Fitting a nanobody to a LexA DNA-binding domain

How do you grip a surface where greasy side chains sit right beside charged ones? Covering nonpolar atoms is usually favorable, but taking water away from a charge is costly unless a polar partner replaces it. That is the problem posed by this largely helical site on a LexA repressor DNA-binding domain-containing protein from Paenibacillus. All structures and outcomes here are computed rather than measured, and real binding may differ.

Target: MKPITDKEKEVLEALIMIVARDHYPPTLRELAKEVGLSSTAVIHGLLERLEYKGYIQRGHNKPRALRVIKGVVDDIETTTAQEA

Starting nanobody: EVQLVESGGGLVQPGGSLRLSCAASGFTFSYFYLSWVRQAPGKGLEWIGRITLLGTTTYNPSLQSLVTISRDNSKNTLYLQMNSLRAEDTATYYCARDWGVRTPRLDYWGQGTTVTVSS

The predicted pose of the binder on its target:
């Protein structure tokens, strides 16, 4: 996976948690509000970068069309071998 | 059903160290932020800190030098390491599931584990 900025990481983490909490993806407006961004252009740009970098997928012409790419969270496989 | 169970509390001498554990079940642990909160006898709730799903920690500035929060997603366990404990750190310590992004929003809480700091 391509590296992400701290702000992109914040947005990605929020998206993952909101989907898990609510069982539906947020709208862009809801996500912007959750991360404290008032500008839809800023949240849109962050999501474009996350999609380009392979972390999310965005649908078109639909509300709630954000999806996290499967496997993003599990790349933290730091829990190895202590039971070996 | 969401469950959080704290353990590791007890009696400790001033200057001592203690590690608390919080075992989680009933939700996808690795997708949520988690917080520690404490309540001293006769006092209000004091937020200690939180950890994000990717391991970024944020602490109450007044406690930052005394505590370290970590998580082990493979064991569904949250940890609070406390050092240089003082009598004023005597409290019931709670872990909580945290669904707030910018501001902690704690929806499910454990029963708490009691830490007593006394000579």
């Amino acid at each position: 996976m391509k590296p992400i900025t701290d702000k992109e990481k914040e947005v990605l983490e929020a998206l993952i948690m909101i989907v898990a909490r609510d069982h539906y993806p947020p709208t862009l407006r809801e996500l912007a509000k959750e991360v404290g961004l008032s500008s839809t252009a800023v949240i849109h740009g962050l999501l474009e970068r996350l999609e380009y970098k392979g972390y999310i997928q965005r649908g078109h012409n639909k509300p709630r069309a954000l999806r996290v790419i499967k496997g993003v969270v599990d790349d933290i496989e730091t829990t190895t071998a202590q039971e070996a | 059903e969401v469950q959080l169970v704290e353990s590791g509390g007890g009696l400790v001498q001033p200057g001592g160290s203690l590690r608390l554990s919080c075992a989680a079940s009933g939700f996808t642990f690795s997708y949520f932020y988690l917080s520690w909160v404490r309540q001293a006898p006769g006092k209000g709730l004091e937020w200690i800190g939180r950890i994000t799903l990717l391991g970024t920690t944020t602490y109450n500035p007044s406690l930052q030098s005394l505590v370290t929060i970590s998580r082990d997603n493979s064991k569904n366990t949250l940890y609070l390491q406390m050092n240089s404990l003082r009598a004023e750190d005597t409290a019931t310590y709670y872990c909580a599931r945290d669904w707030g992004v910018r501001t902690p929003r704690l929806d499910y809480w454990g029963q708490g584990t009691t830490v007593t700091v006394s000579s």

Residues are numbered sequentially along each chain, without an antibody numbering scheme. Each round makes a mutation in the parent, the best nanobody so far.

Q: What does V101E do in the binder's CDR3 loop?

A: It is predicted to be damaging, so valine stays. V101 rests against target A14, E34 and V35, whereas the mutant cannot be placed reliably. A carboxylate probably suits neither the nonpolar neighbors nor the negative charge of E34.

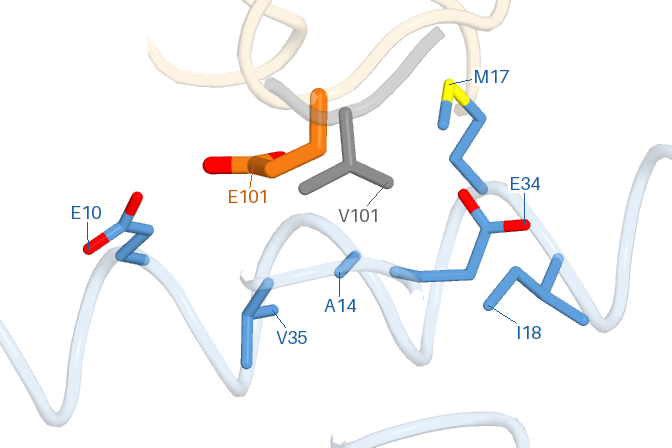
V101E near target A14, E34 and V35, with the old side chain gray, the new one orange and target residues blue. Only one of the repeated predictions is pictured each time, with dashes for its possible hydrogen bonds; some don't hold up in repeat predictions, and the text doesn't count them.

Q: How about an aromatic ring there, V101Y?

A: This ranks lower than the parent and is dropped. With no dependable pose, the cause is uncertain, but tyrosine may be too bulky for the spot that valine occupies.

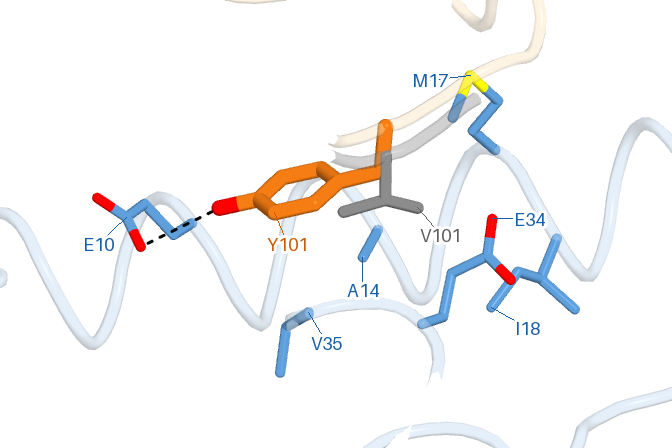
V101Y with target A14, I18, E34 and V35.

Q: What happens when Y31F removes a hydroxyl from CDR1?

A: The mutation is predicted to be neutral, and the parent is kept. The ring still meets target I16 and A20 but leaves V73, while binder F32 loses target M17. The hydroxyl seems dispensable.

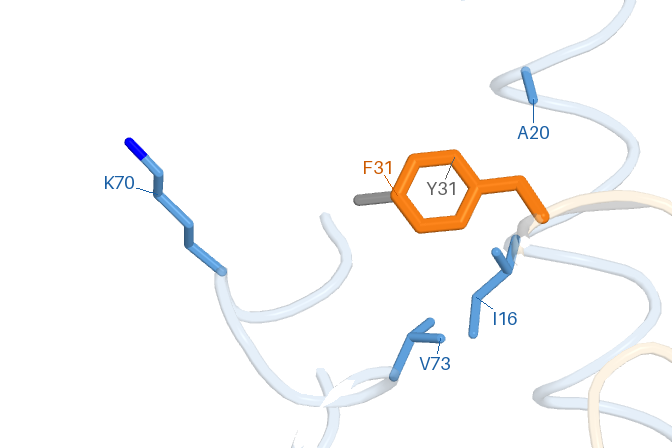
Y31F beside target I16, A20 and V73.

Q: Does exchanging positive side chains in CDR3, R102K, matter?

A: It ranks about level and is not adopted. Arginine touches target V35 and G36, and lysine keeps only G36. Contacts gained elsewhere, including binder L53 and L54 against target V73, bring no net advantage.

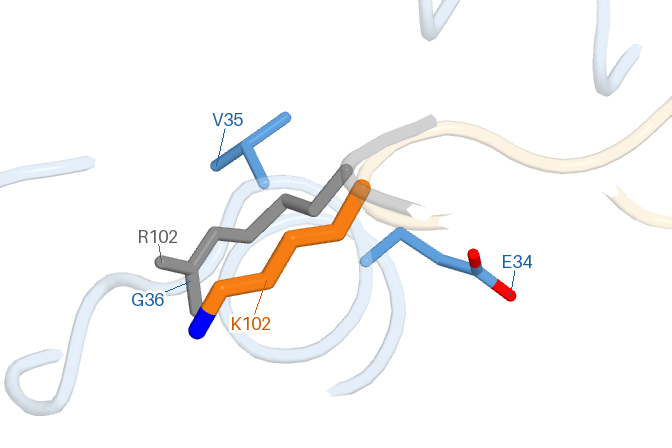
R102K with target E34, V35 and G36.

Q: What comes of putting an amide into CDR2 with L53Q?

A: The mutant is predicted to bind more tightly and becomes the parent. Glutamine preserves leucine's packing against target E13 and I16 and adds a hydrogen bond to the E13 backbone. That combination plausibly helps, though neighbors also shift: binder T56 gains a hydrogen bond to target E13, while the backbone of binder L54 loses one.

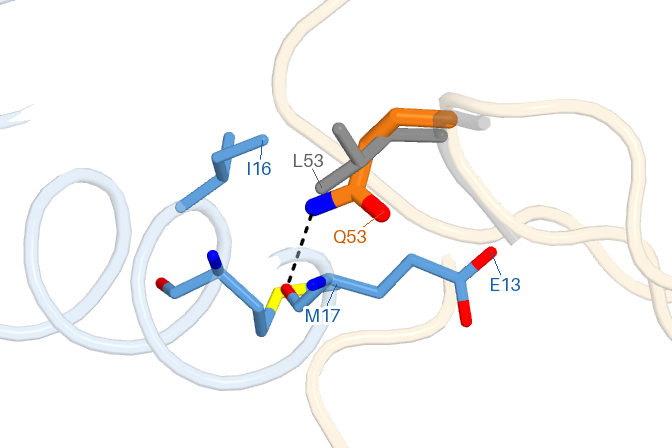
L53Q near target E13, I16 and M17, with the old binder overlaid on the new pose.

Q: And if Q53H puts histidine in that place?

A: It is predicted to be strongly deleterious, so glutamine remains. No trustworthy pose emerges. Histidine can form hydrogen bonds, but its rigid ring may be unable to reach the target's E13 backbone as glutamine does.

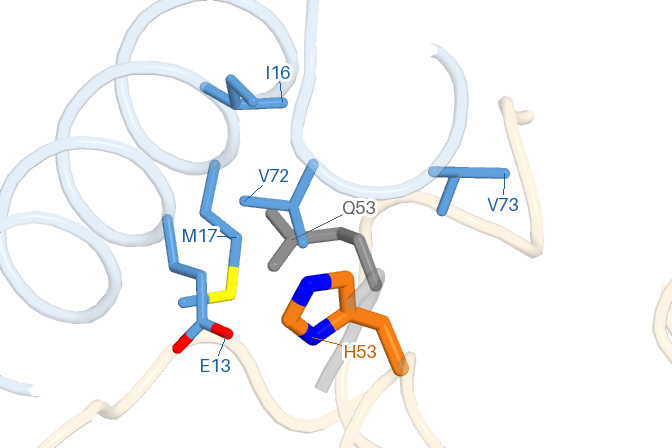
Q53H with target E13, I16 and M17.

Q: How does R102W fare in CDR3?

A: It is predicted to diminish binding and is set aside. In this parent, arginine lies against target E34, V35 and G36. Tryptophan loses E34, and its bulk may be awkward where the target's helix gives way to a loop.

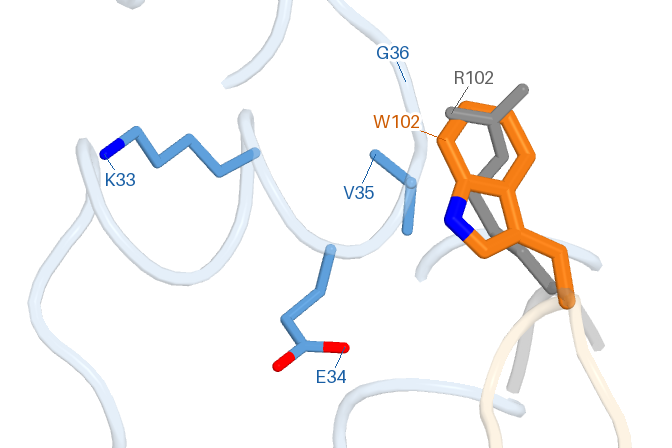
R102W beside target E34, V35 and G36.

Q: What follows from shrinking a CDR3 side chain with W99V?

A: It is predicted to boost binding greatly and is carried forward. Tryptophan touches only target R21, while valine contacts both M17 and R21 and hydrogen-bonds to R21 through its own backbone. Binder Y33 also gains a hydrogen bond to the target's A14 backbone, and binder F32 trades target M17 for R21. The smaller residue may let the loops settle closer to the helix.

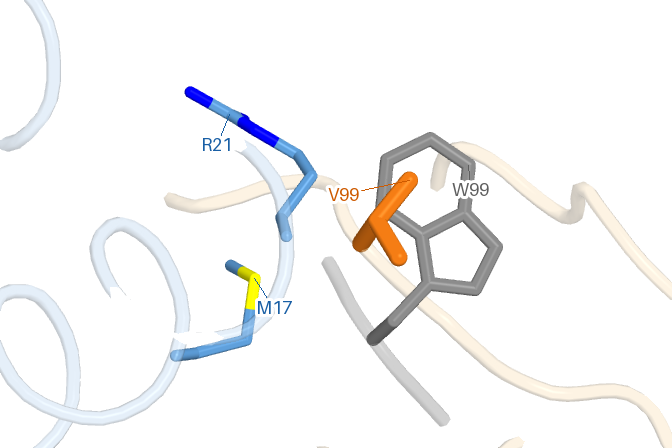
W99V with target M17 and R21.

Q: What is the effect of Y33D in CDR1?

A: The design ranks far lower, so tyrosine stays. Y33 lies against target E13 and M17 and hydrogen-bonds to the backbone of E13 and A14. Aspartate makes no lasting contact, probably because it is short and brings negative charge toward E13.

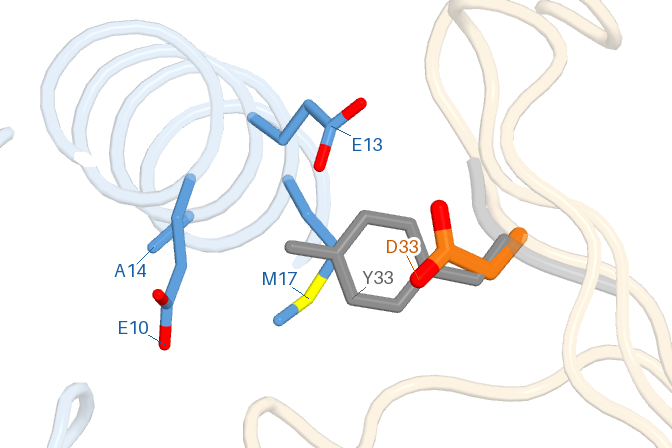
Y33D near target E13, A14 and M17.

Q: Next door, what does F32I do?

A: This mutant is predicted to bind more weakly and is discarded. Phenylalanine spans target A20 and R21, but isoleucine reaches only A20. A flat ring likely offers the long arginine side chain a better surface to lean on.

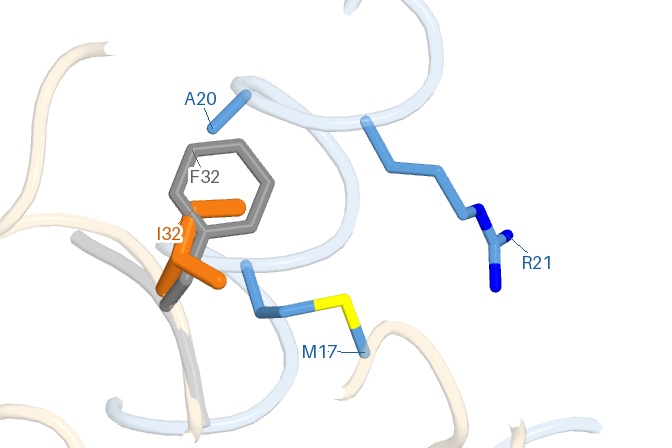
F32I with target M17, A20 and R21.

Q: Back in CDR2, how does Q53Y compare?

A: It is predicted to be severely damaging, and glutamine is retained. The mutant has no reliable placement to inspect. As with histidine, a ring may fit poorly where a flexible amide reaches the target's E13 backbone.

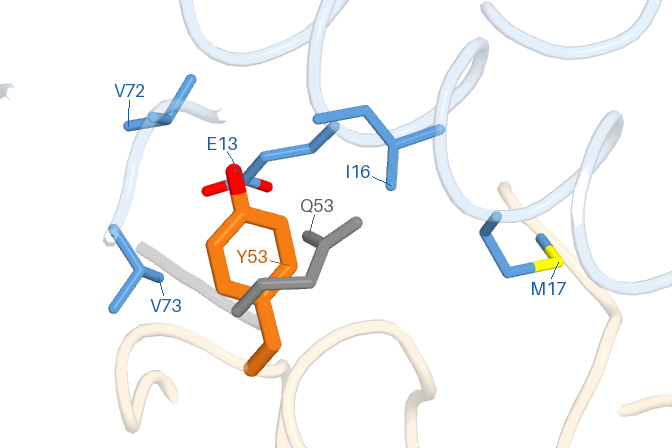
Q53Y beside target E13, I16 and M17.

Q: What does a larger residue in CDR1, S30H, change?

A: It is predicted to be tolerated, with no real gain, so the parent stands. Serine only grazes target V73, while histidine contacts V73 and E77 and hydrogen-bonds to D74 and E77. The added contacts do not explain the level result, though they may merely replace bonds to water.

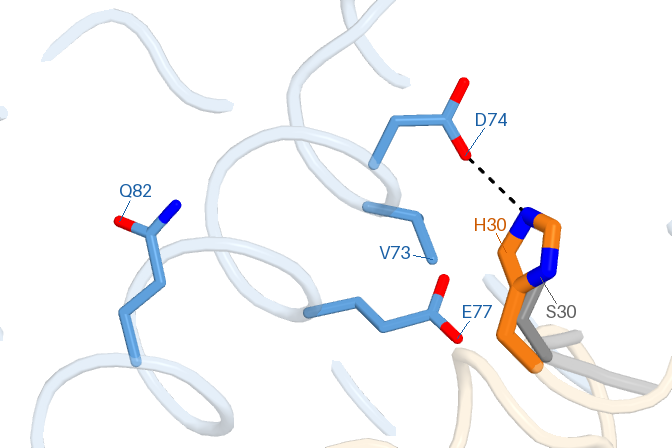
S30H with target V73, D74 and E77.

Q: What if L54K adds a charge to CDR2?

A: Predicted binding is much weaker, and leucine stays. L54 nestles against target K9, E13 and I76. Lysine loses I76 and puts its positive charge near target K9, so repulsion is a likely cause. Binder Y33 and T56 also lose hydrogen bonds to target E13.

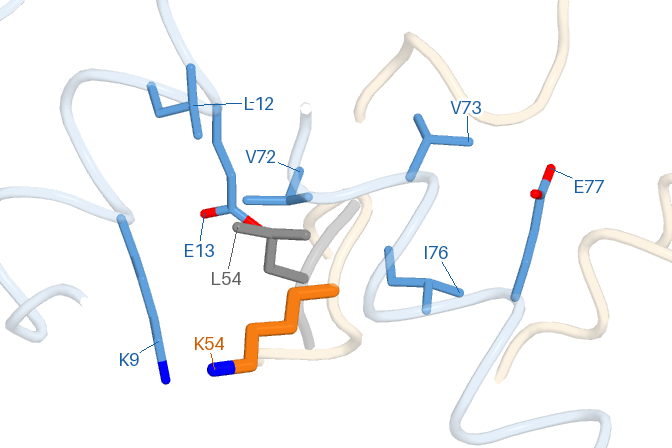
L54K among target K9, E13, V72 and I76.

Q: And a charge in CDR1, Y31R?

A: It is predicted to be advantageous, giving a new parent. Arginine keeps tyrosine's contacts with target I16 and A20 and adds V73, presumably using its long hydrocarbon stem. Changes elsewhere may contribute: binder S30 meets target I76 and E77, and binder framework residue R71 forms a backbone-to-backbone hydrogen bond with target A81.

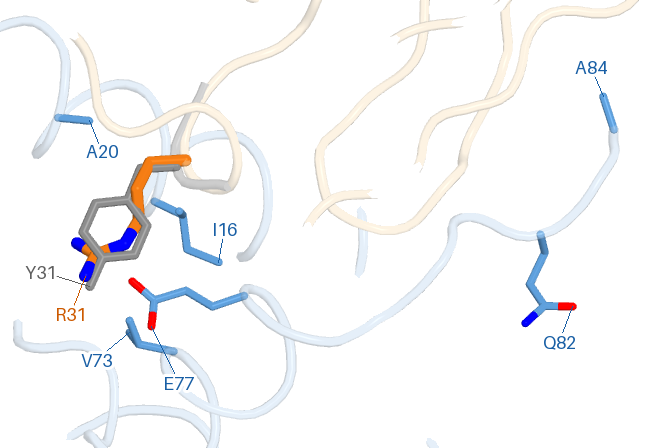
Y31R with target I16, A20 and V73.

Q: What happens when G100F adds a side chain in CDR3?

A: It is predicted to be highly deleterious and is not kept. Glycine just brushes target M17, and phenylalanine only skims M17, R21 and E34. Meanwhile, binder S30 loses its packing and binder Y33 loses its bond to the target's E13 backbone. The loop may depend on glycine's small size or flexibility.

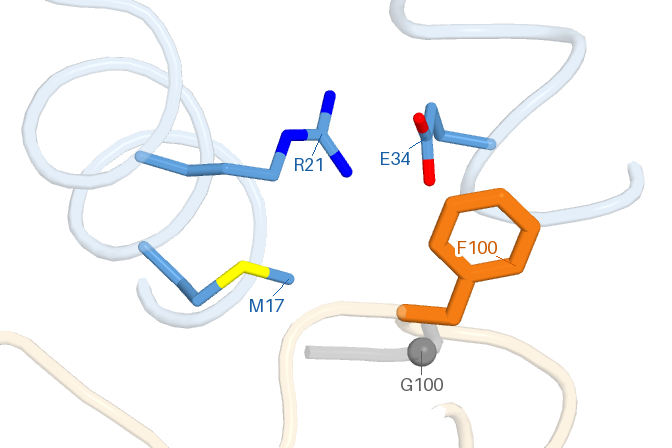
G100F near target M17, R21 and E34.

Q: Where does R102T rank?

A: About level with the parent, which is retained. Threonine holds target V35 but gives up G36, suggesting that this position needs neither length nor positive charge.

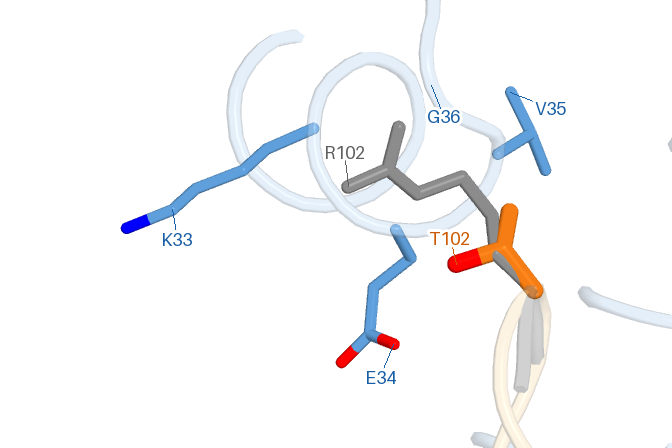
R102T with target E34, V35 and G36.

The best design overall carries Y31R+L53Q+W99V. It ranks far higher than the start, and its interface is predicted with confidence.

Final nanobody: EVQLVESGGGLVQPGGSLRLSCAASGFTFSRFYLSWVRQAPGKGLEWIGRITQLGTTTYNPSLQSLVTISRDNSKNTLYLQMNSLRAEDTATYYCARDVGVRTPRLDYWGQGTTVTVSS

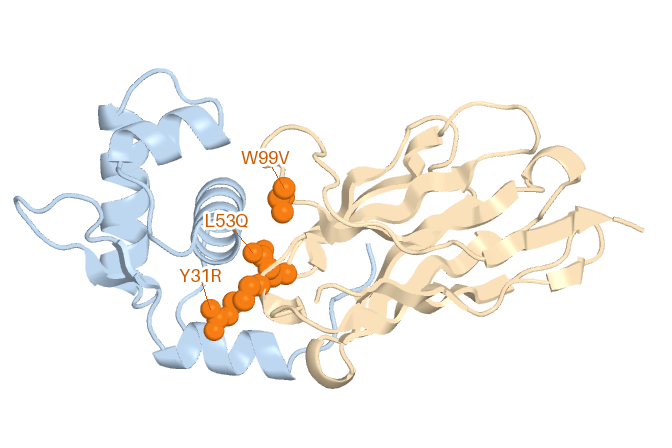
The final complex, with the target pale blue, the binder pale orange and the side chains of Y31R+L53Q+W99V as orange spheres.

So what does this target want? The predictions favor close packing along its helix from E13 to R21, combined with hydrogen bonds to that helix's backbone. On the binder, that means tyrosine at 33 and a flexible amide at 53, with T52 and T56 as polar partners for target E13. They also favor arginine at 31, an aromatic ring at 32, nonpolar leucine at 54, and a compact valine, glycine, valine stretch at 99 to 101. The binder's framework residues R71, N73 and S74 add modelled hydrogen bonds along the target's tail.

Binder positions 30 and 102 look more forgiving, apart from tryptophan at 102. The predictions argue against rings at 53, aromatic bulk from 99 to 101, acidic residues at 33 or 101, and a positive charge at 54, beside the target's K9.